The starting design is a nanobody facing helices and loops of an ester cyclase from a Chloroflexia bacterium, shown here as what may be a single domain.

Target: MSTDVNNALVRRWYDEFINGHDVDVLDALLAPDFVSHFLSGETGRSRDELKQIDGAMYAAFPDLRVAVEDMVVEGDRVAVRYSSQGTHGGNALGVPATGKAIAGTSMDIFRIADGKIAERWAELDFTGLLRQIGALPG

Starting nanobody: EVQLVESGGGLVQAGGSLRLSCVASGITLGNGLQAWYRQPPGNERDWVATIYRSEAGEADSVKGRFTVSRDNAKNTLYLQMNSLEPEDTATYYCWDYNHQIWGQGTLVTVSS

Predicted starting complex, target first:
């Protein structure tokens, strides 16, 4: 499949799903058997679980935006390095709104199958985020 | 069925201690993000403590007095509450980030 097609598909993940705060766009982007992993040995997240978690994140950070810093497309894999920023304006991550600014960097690897995103492996600086909103020391 | 069940609440005199438990069923707490909240009578739900992987944090109002911990062998989250004060009176809830679920709560009453 074309690297242009795979690039465009993954850019919609960031532009429409993440930056558009639109969990319903996942119905167009994801394969029926989609799974997202957090790199911990935890059970992967389905489409519906991802919608729930990211929907809660948008409520907590209404101005959340990400910028794609690098994207590498090779075969059916897309690797992305991105940065994020926002303001902790709602309850999230076990912590009530603090008004604090947050910023971080993250990486994703996507596997594409039949023109859809079939699998995602995410590495988020979740500890850094929790520290920035006061949920962890440091 | 996926659920969190808190226990260990009750009536305690000021200066006393309690340990709350939150037993997870149908999910594994693992190295995930969990938190304790409390809701004082007539007030909104307040954050108390968070645990993620091997790190824990507490709200300023309970720092040094409350400690969150997790025992993965028992799939249980704990809140150790020491030096309790009447202001700590509340219903205490546990919460799991990955599954976006709350427990049903356990009442702690601290008498003067």
């Amino acid at each position: 499949m074309s690297t242009d097609v795979n690039n465009a598909l993954v850019r919609r993940w960031y532009d429409e799903f993440i930056n558009g705060h639109d969990v319903d766009v996942l119905d167009a982007l994801l394969a029926p058997d989609f799974v997202s992993h957090f790199l911990s040995g935890e059970t992967g997240r389905s489409r519906d679980e991802l919608k729930q978690i990211d929907g809660a994140m948008y409520a907590a950070f209404p101005d959340l935006r990400v910028a794609v810093e690098d994207m590498v497309v090779e075969g059916d894999r897309v690797a992305v390095r991105y940065s994020s920023q926002g303001t902790h304006g709602g309850n999230a991550l076990g912590v009530p709104a603090t008004g604090k600014a947050i910023a971080g960097t993250s990486m994703d690897i996507f596997r594409i199958a039949d023109g859809k995103i079939a699998e995602r492996w995410a590495e988020l600086d979740f500890t850094g985020l929790l520290r920035q909103i006061g949920a962890l020391p440091g | 069925e996926v659920q969190l069940v808190e226990s260990g609440g009750g009536l305690v005199q000021a200066g006393g201690s309690l340990r709350l438990s939150c037993v997870a069923s149908g999910i594994t707490l693992g190295n995930g993000l969990q938190a304790w909240y409390r809701q004082p009578p007539g007030n909104e739900r307040d954050w108390v403590a968070t645990i993620y992987r091997s790190e824990a944090g507490e709200a300023d109002s309970v720092k040094g007095r409350f400690t969150v911990s997790r025992d993965n062998a028992k799939n249980t989250l704990y809140l150790q509450m020491n030096s309790l004060e009447p202001e700590d009176t509340a219903t205490y809830y546990c919460w799991d980030y990955n599954h976006q679920i709350w427990g049903q709560g356990t009442l702690v009453t601290v008498s003067s």

Numbering is sequential along each chain, rather than by an antibody scheme. The structures are predictions, and the binding outcomes are computed from them, not measured.

The binder's L33 and Y52 rest on target F126 and L130, while its Y37, W47, T50 and W95 cover target L93–P96 and A135. Binder E55 pairs with target R131, and CDR3 reaches target R45, Q52 and I53. All mutations are in the binder.

## Design 1: E58Y and Y97F

E58 in CDR2 has no steady contact, while Y97 in CDR3 touches target I53, L93 and F126. What do E58Y and Y97F do together?

Result: Predicted affinity is higher, and both are kept. Y58 still lacks a steady partner, while F97 adds target M57. Losing the hydroxyl may suit this hydrophobic patch, but neither mutation is tested alone.

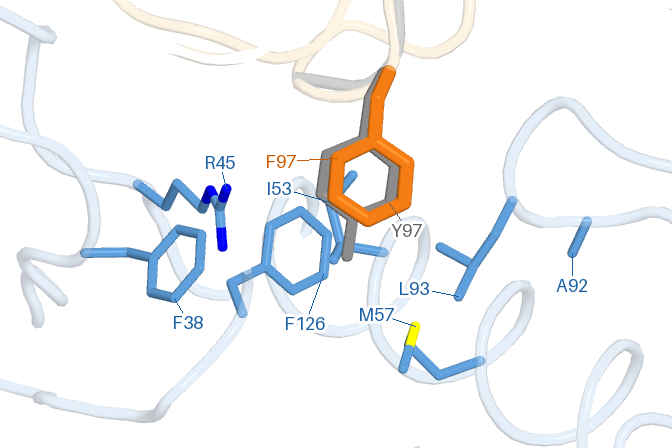
Y97F near target I53, M57, L93 and F126, with the old side chain gray, the new one orange and target residues blue. Each close-up shows one of several predicted models, with close polar atoms joined by dashes; the text follows the consensus of the predictions, so the two can differ.

## Design 2: N98R

N98 in CDR3 hydrogen-bonds to target R45. How does arginine compare?

Result: N98R is predicted to improve binding and joins the running best. R98 forms salt bridges with target E42 and E49 and hydrogen-bonds to the T43 and G44 backbone. These gains apparently outweigh the like charge of target R45 and binder Q100's lost contact with target I53.

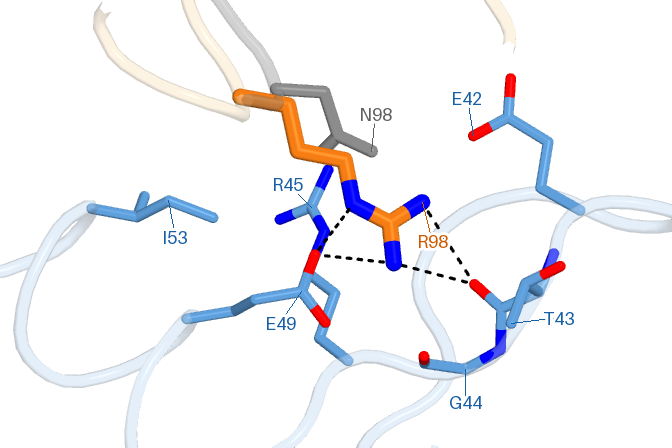
N98R beside target E42, T43, G44, R45 and E49.

## Design 3: G57I

G57 in CDR2 grazes target A135, L136 and P137. What happens with isoleucine?

Result: The design is predicted to bind much more weakly. I57 meets target L136, but binder E55 loses that contact, and binder Y37 loses its hydrogen bond to target V95. The added bulk may shift the interface.

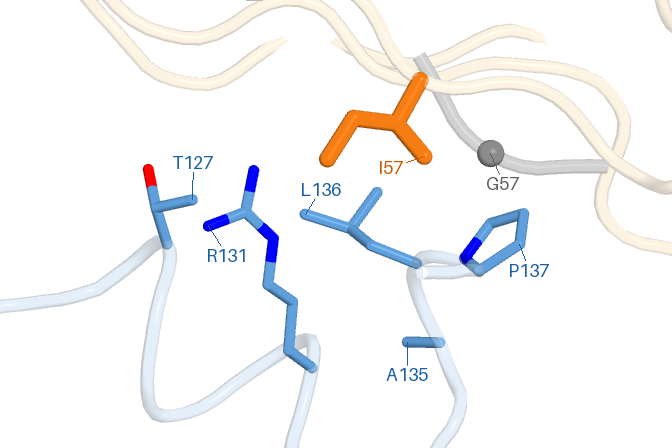
G57I beside target A135, L136 and P137.

## Design 4: G32T

G32 in CDR1 only brushes target L39. Does threonine make a difference?

Result: The ranking is about the same, so G32 stays. T32 rests against target E42, a contact that seems to add little.

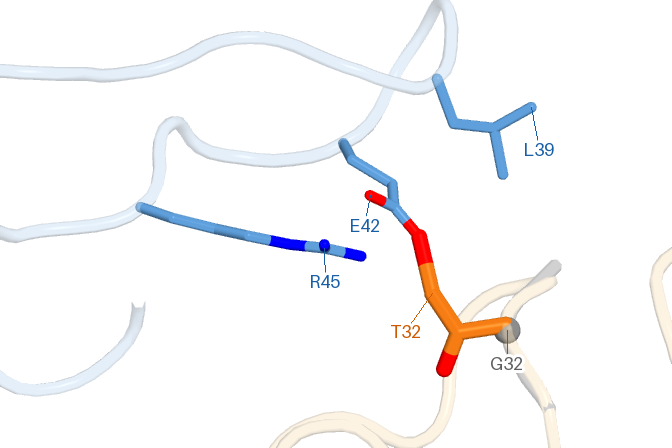
G32T near target L39 and E42.

## Design 5: Y52F

Y52 in CDR2 lies against target F126, T127, L130 and L136. What does removing its hydroxyl do?

Result: Predicted affinity is essentially unchanged, and Y52 stays. F52 keeps those partners and adds target L39, suggesting that the ring matters more than the hydroxyl.

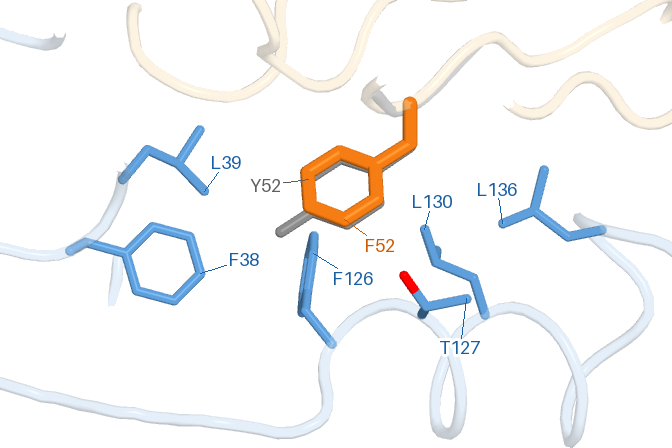
Y52F among target L39, F126, T127, L130 and L136.

## Design 6: F97I

F97 touches target I53, M57, L93 and F126. How does isoleucine fare there?

Result: It ranks worse than the running best. I97 retains only target F126, so the smaller, branched side chain probably cannot span the patch as a ring does.

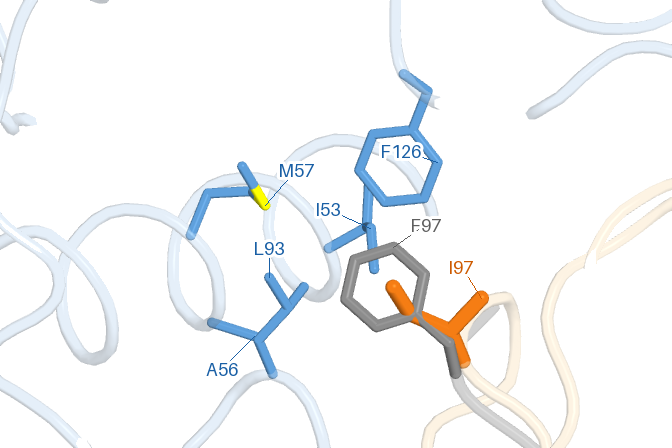
F97I near target I53, M57, L93 and F126.

## Design 7: Y52D

Binder Y52 covers target F126, T127, L130 and L136. What follows from putting aspartate there?

Result: The calculation strongly disfavors it. No reliable pose emerges, so new contacts cannot be read. A short, charged side chain is plausibly a poor match for this largely nonpolar surface.

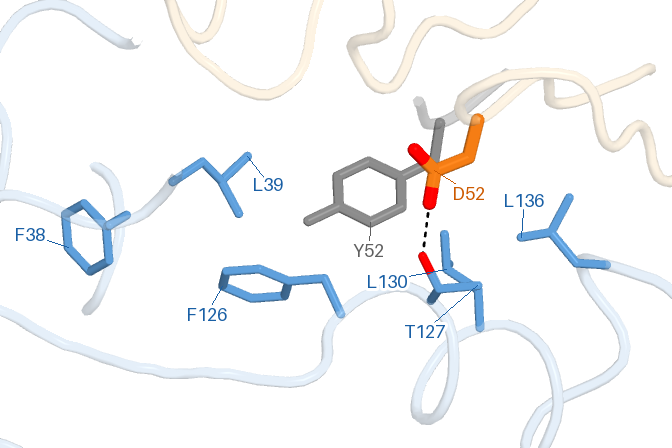
Y52D with target F126, T127, L130 and L136.

## Design 8: R98S

R98 pairs with target E42 and E49 and bonds to the T43 and G44 backbone. What does serine do in its place?

Result: Predicted affinity is lower. S98 hydrogen-bonds to target R45, as asparagine did, and the lost salt bridges and backbone bonds likely explain the drop.

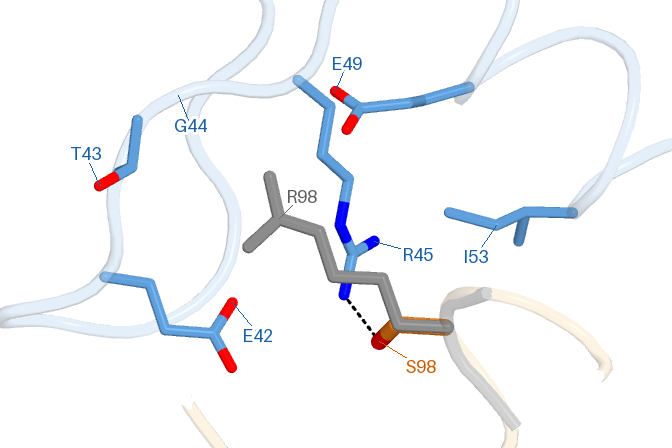
R98S near target E42, R45 and E49.

## Design 9: R98W

How does tryptophan compare with R98 and its polar links to target E42, T43, G44 and E49?

Result: R98W is predicted to impair binding. W98 lies against target F38, E42, I53 and F126, and its backbone hydrogen-bonds to target R45. This packing apparently cannot replace charge pairing.

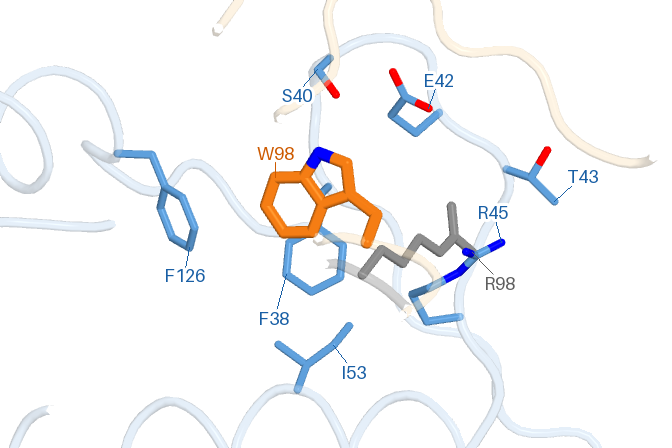
R98W among target F38, E42, R45, I53 and F126.

## Design 10: R53L

Binder R53 in CDR2 makes only glancing contact with target L39. What does leucine change?

Result: The design is predicted to bind more tightly and becomes the running best. L53 merely skims target L39 and T127, so the contacts do not explain the gain.

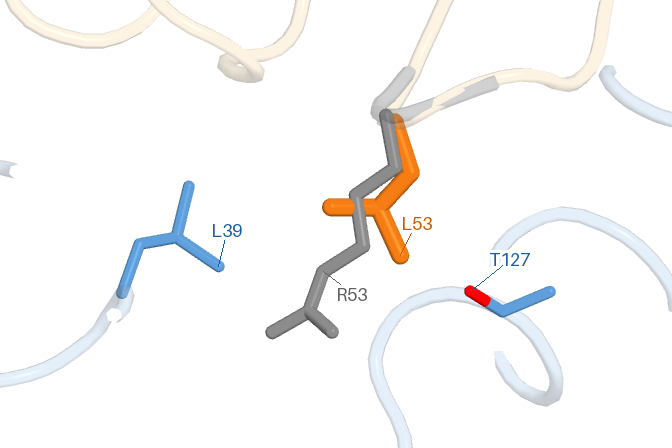
R53L near target L39 and T127.

## Design 11: G57K

Binder G57 sits lightly against target A135–P137. How does a flexible, charged lysine fare?

Result: It ranks far worse. K57 contacts target G134–L136 and hydrogen-bonds to the G134 backbone, but binder W47 loses target A135, and binder Y52 trades target L39 for L136. As with isoleucine, a large side chain seems to disturb neighboring contacts.

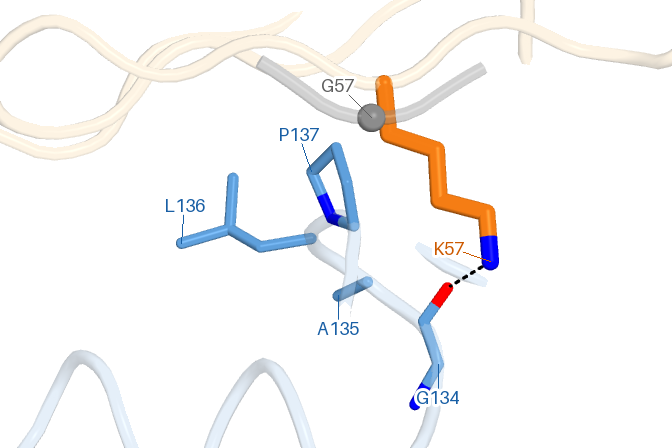
G57K beside target G134, A135, L136 and P137.

## Design 12: L33F and G57R

L33 in CDR1 touches target F126 and L130, and G57 grazes target A135–P137. What is the joint effect of L33F and G57R?

Result: Predicted affinity is much lower. F33 adds target L93 and G94, while R57 lies along target G134–P137 and bonds to the G134 backbone. Binder T50 gains a hydrogen bond to target A135, but binder W47 and Y52 shift as they did with lysine. That resemblance casts suspicion on G57R, though neither mutation is isolated.

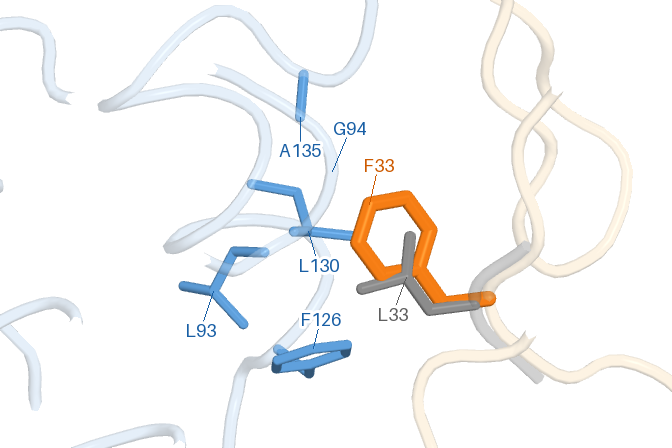
L33F near target L93, G94, F126 and L130.

## Design 13: E55G

E55 in CDR2 forms a salt bridge with target R131 and touches L136. What happens without its side chain?

Result: The design is predicted to bind more weakly. G55 only brushes target L136. The missing salt bridge is the likely cost, although glycine may also loosen the loop.

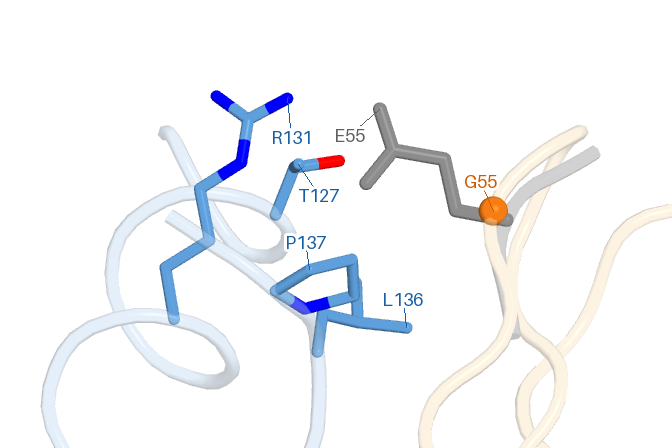
E55G near target R131 and L136.

## Design 14: G32S

Binder G32 has only a faint contact with target L39. What does serine bring?

Result: It ranks about level with the running best and is not kept. S32 skims target L39 and E42, while binder L53 replaces Y52 against target L39. As with threonine, this edge position seems tolerant.

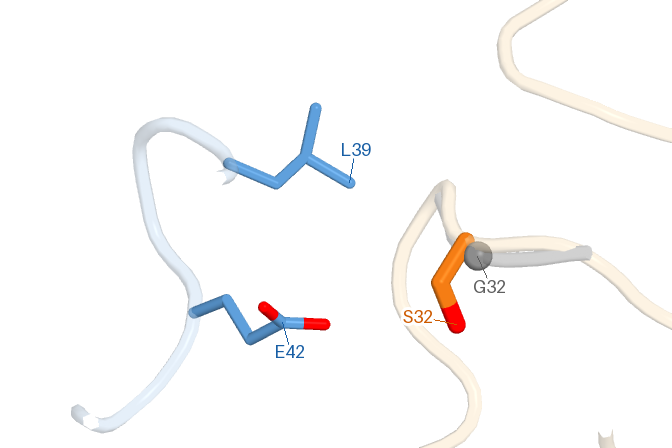
G32S near target L39 and E42.

## Design 15: L33I and W95R

L33 rests on target F126 and L130, and W95 in CDR3 on target L93 and G94. How does the combination of L33I and W95R fare?

Result: The pair is strongly disfavored by the calculation, and its placement is too uncertain to assign contacts. Exchanging a broad ring for a charge beside target L93 could be costly, but L33I may also contribute.

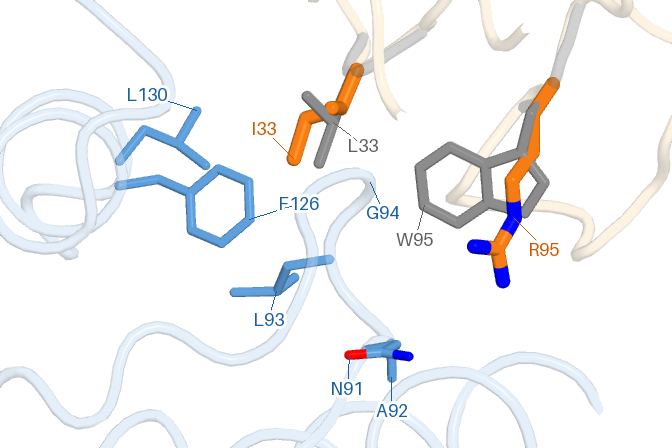
L33I and W95R, laid onto the earlier design's pose, near target L93, G94, F126 and L130.

## Design 16: A35D

Binder A35, in CDR1, has no steady target partner. What does aspartate do here?

Result: Predicted binding hardly changes, and A35 stays. D35 only grazes target L93 and G94, perhaps too lightly for its charge to matter.

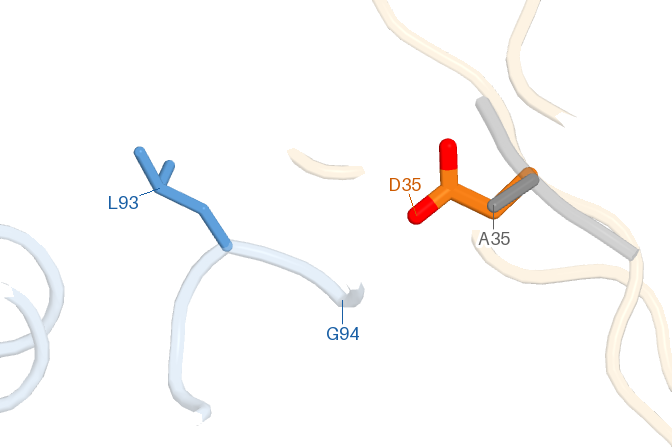
A35D near target L93 and G94.

## Design 17: R98Y

R98 engages target E42, E49 and the T43–G44 backbone. What about tyrosine, with both a ring and a hydroxyl?

Result: R98Y ranks far worse. Y98 touches target E42 and R45 and hydrogen-bonds to T43 and R45, but forms no salt bridge. Every neutral residue tried here trails arginine, pointing to charge, though the contacts leave tyrosine's especially large drop unexplained.

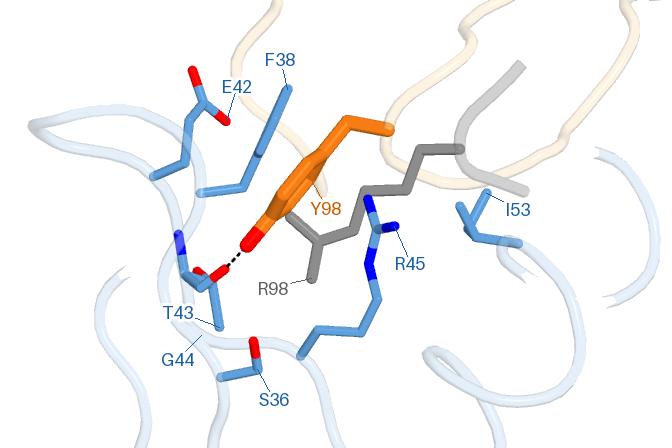
R98Y near target E42, T43, G44 and R45.

## The overall best

Design 10, carrying R53L, E58Y, Y97F and N98R, ranks far better than the start and has a confidently predicted interface.

Final nanobody: EVQLVESGGGLVQAGGSLRLSCVASGITLGNGLQAWYRQPPGNERDWVATIYLSEAGYADSVKGRFTVSRDNAKNTLYLQMNSLEPEDTATYYCWDFRHQIWGQGTLVTVSS

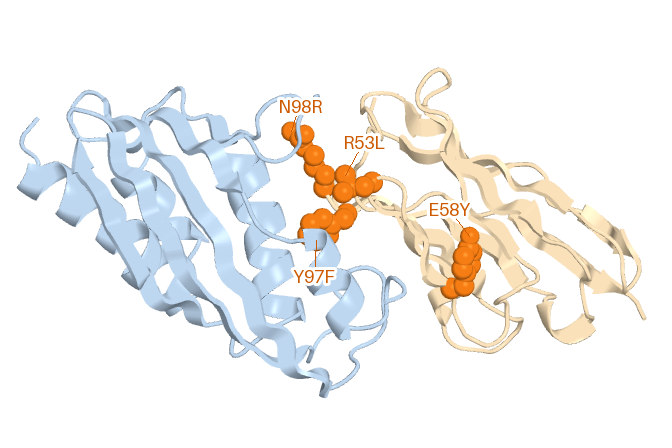
The final complex, with the target pale blue, the binder pale orange and side chains that differ from the start as orange spheres.

## What this target wants

The predictions favor aromatic rings on the target's hydrophobic surfaces: phenylalanine at binder position 97 against target I53, M57, L93 and F126, and tyrosine or phenylalanine at 52 against target F126 and L130. They also favor complementary charges, with binder R98 facing target E42 and E49, and binder E55 facing target R131.

Binder L33, Y37, W47, T50 and W95 complete the modelled interface, though none is tested alone. Leucine outranks arginine at binder position 53 for unclear reasons, while the mutations tried at 32 and 35 make little difference.

The calculations favor keeping glycine at binder position 57, and argue against bulky side chains there, aspartate at 52, isoleucine at 97, the L33I and W95R combination, and giving up the charge at 55 or 98.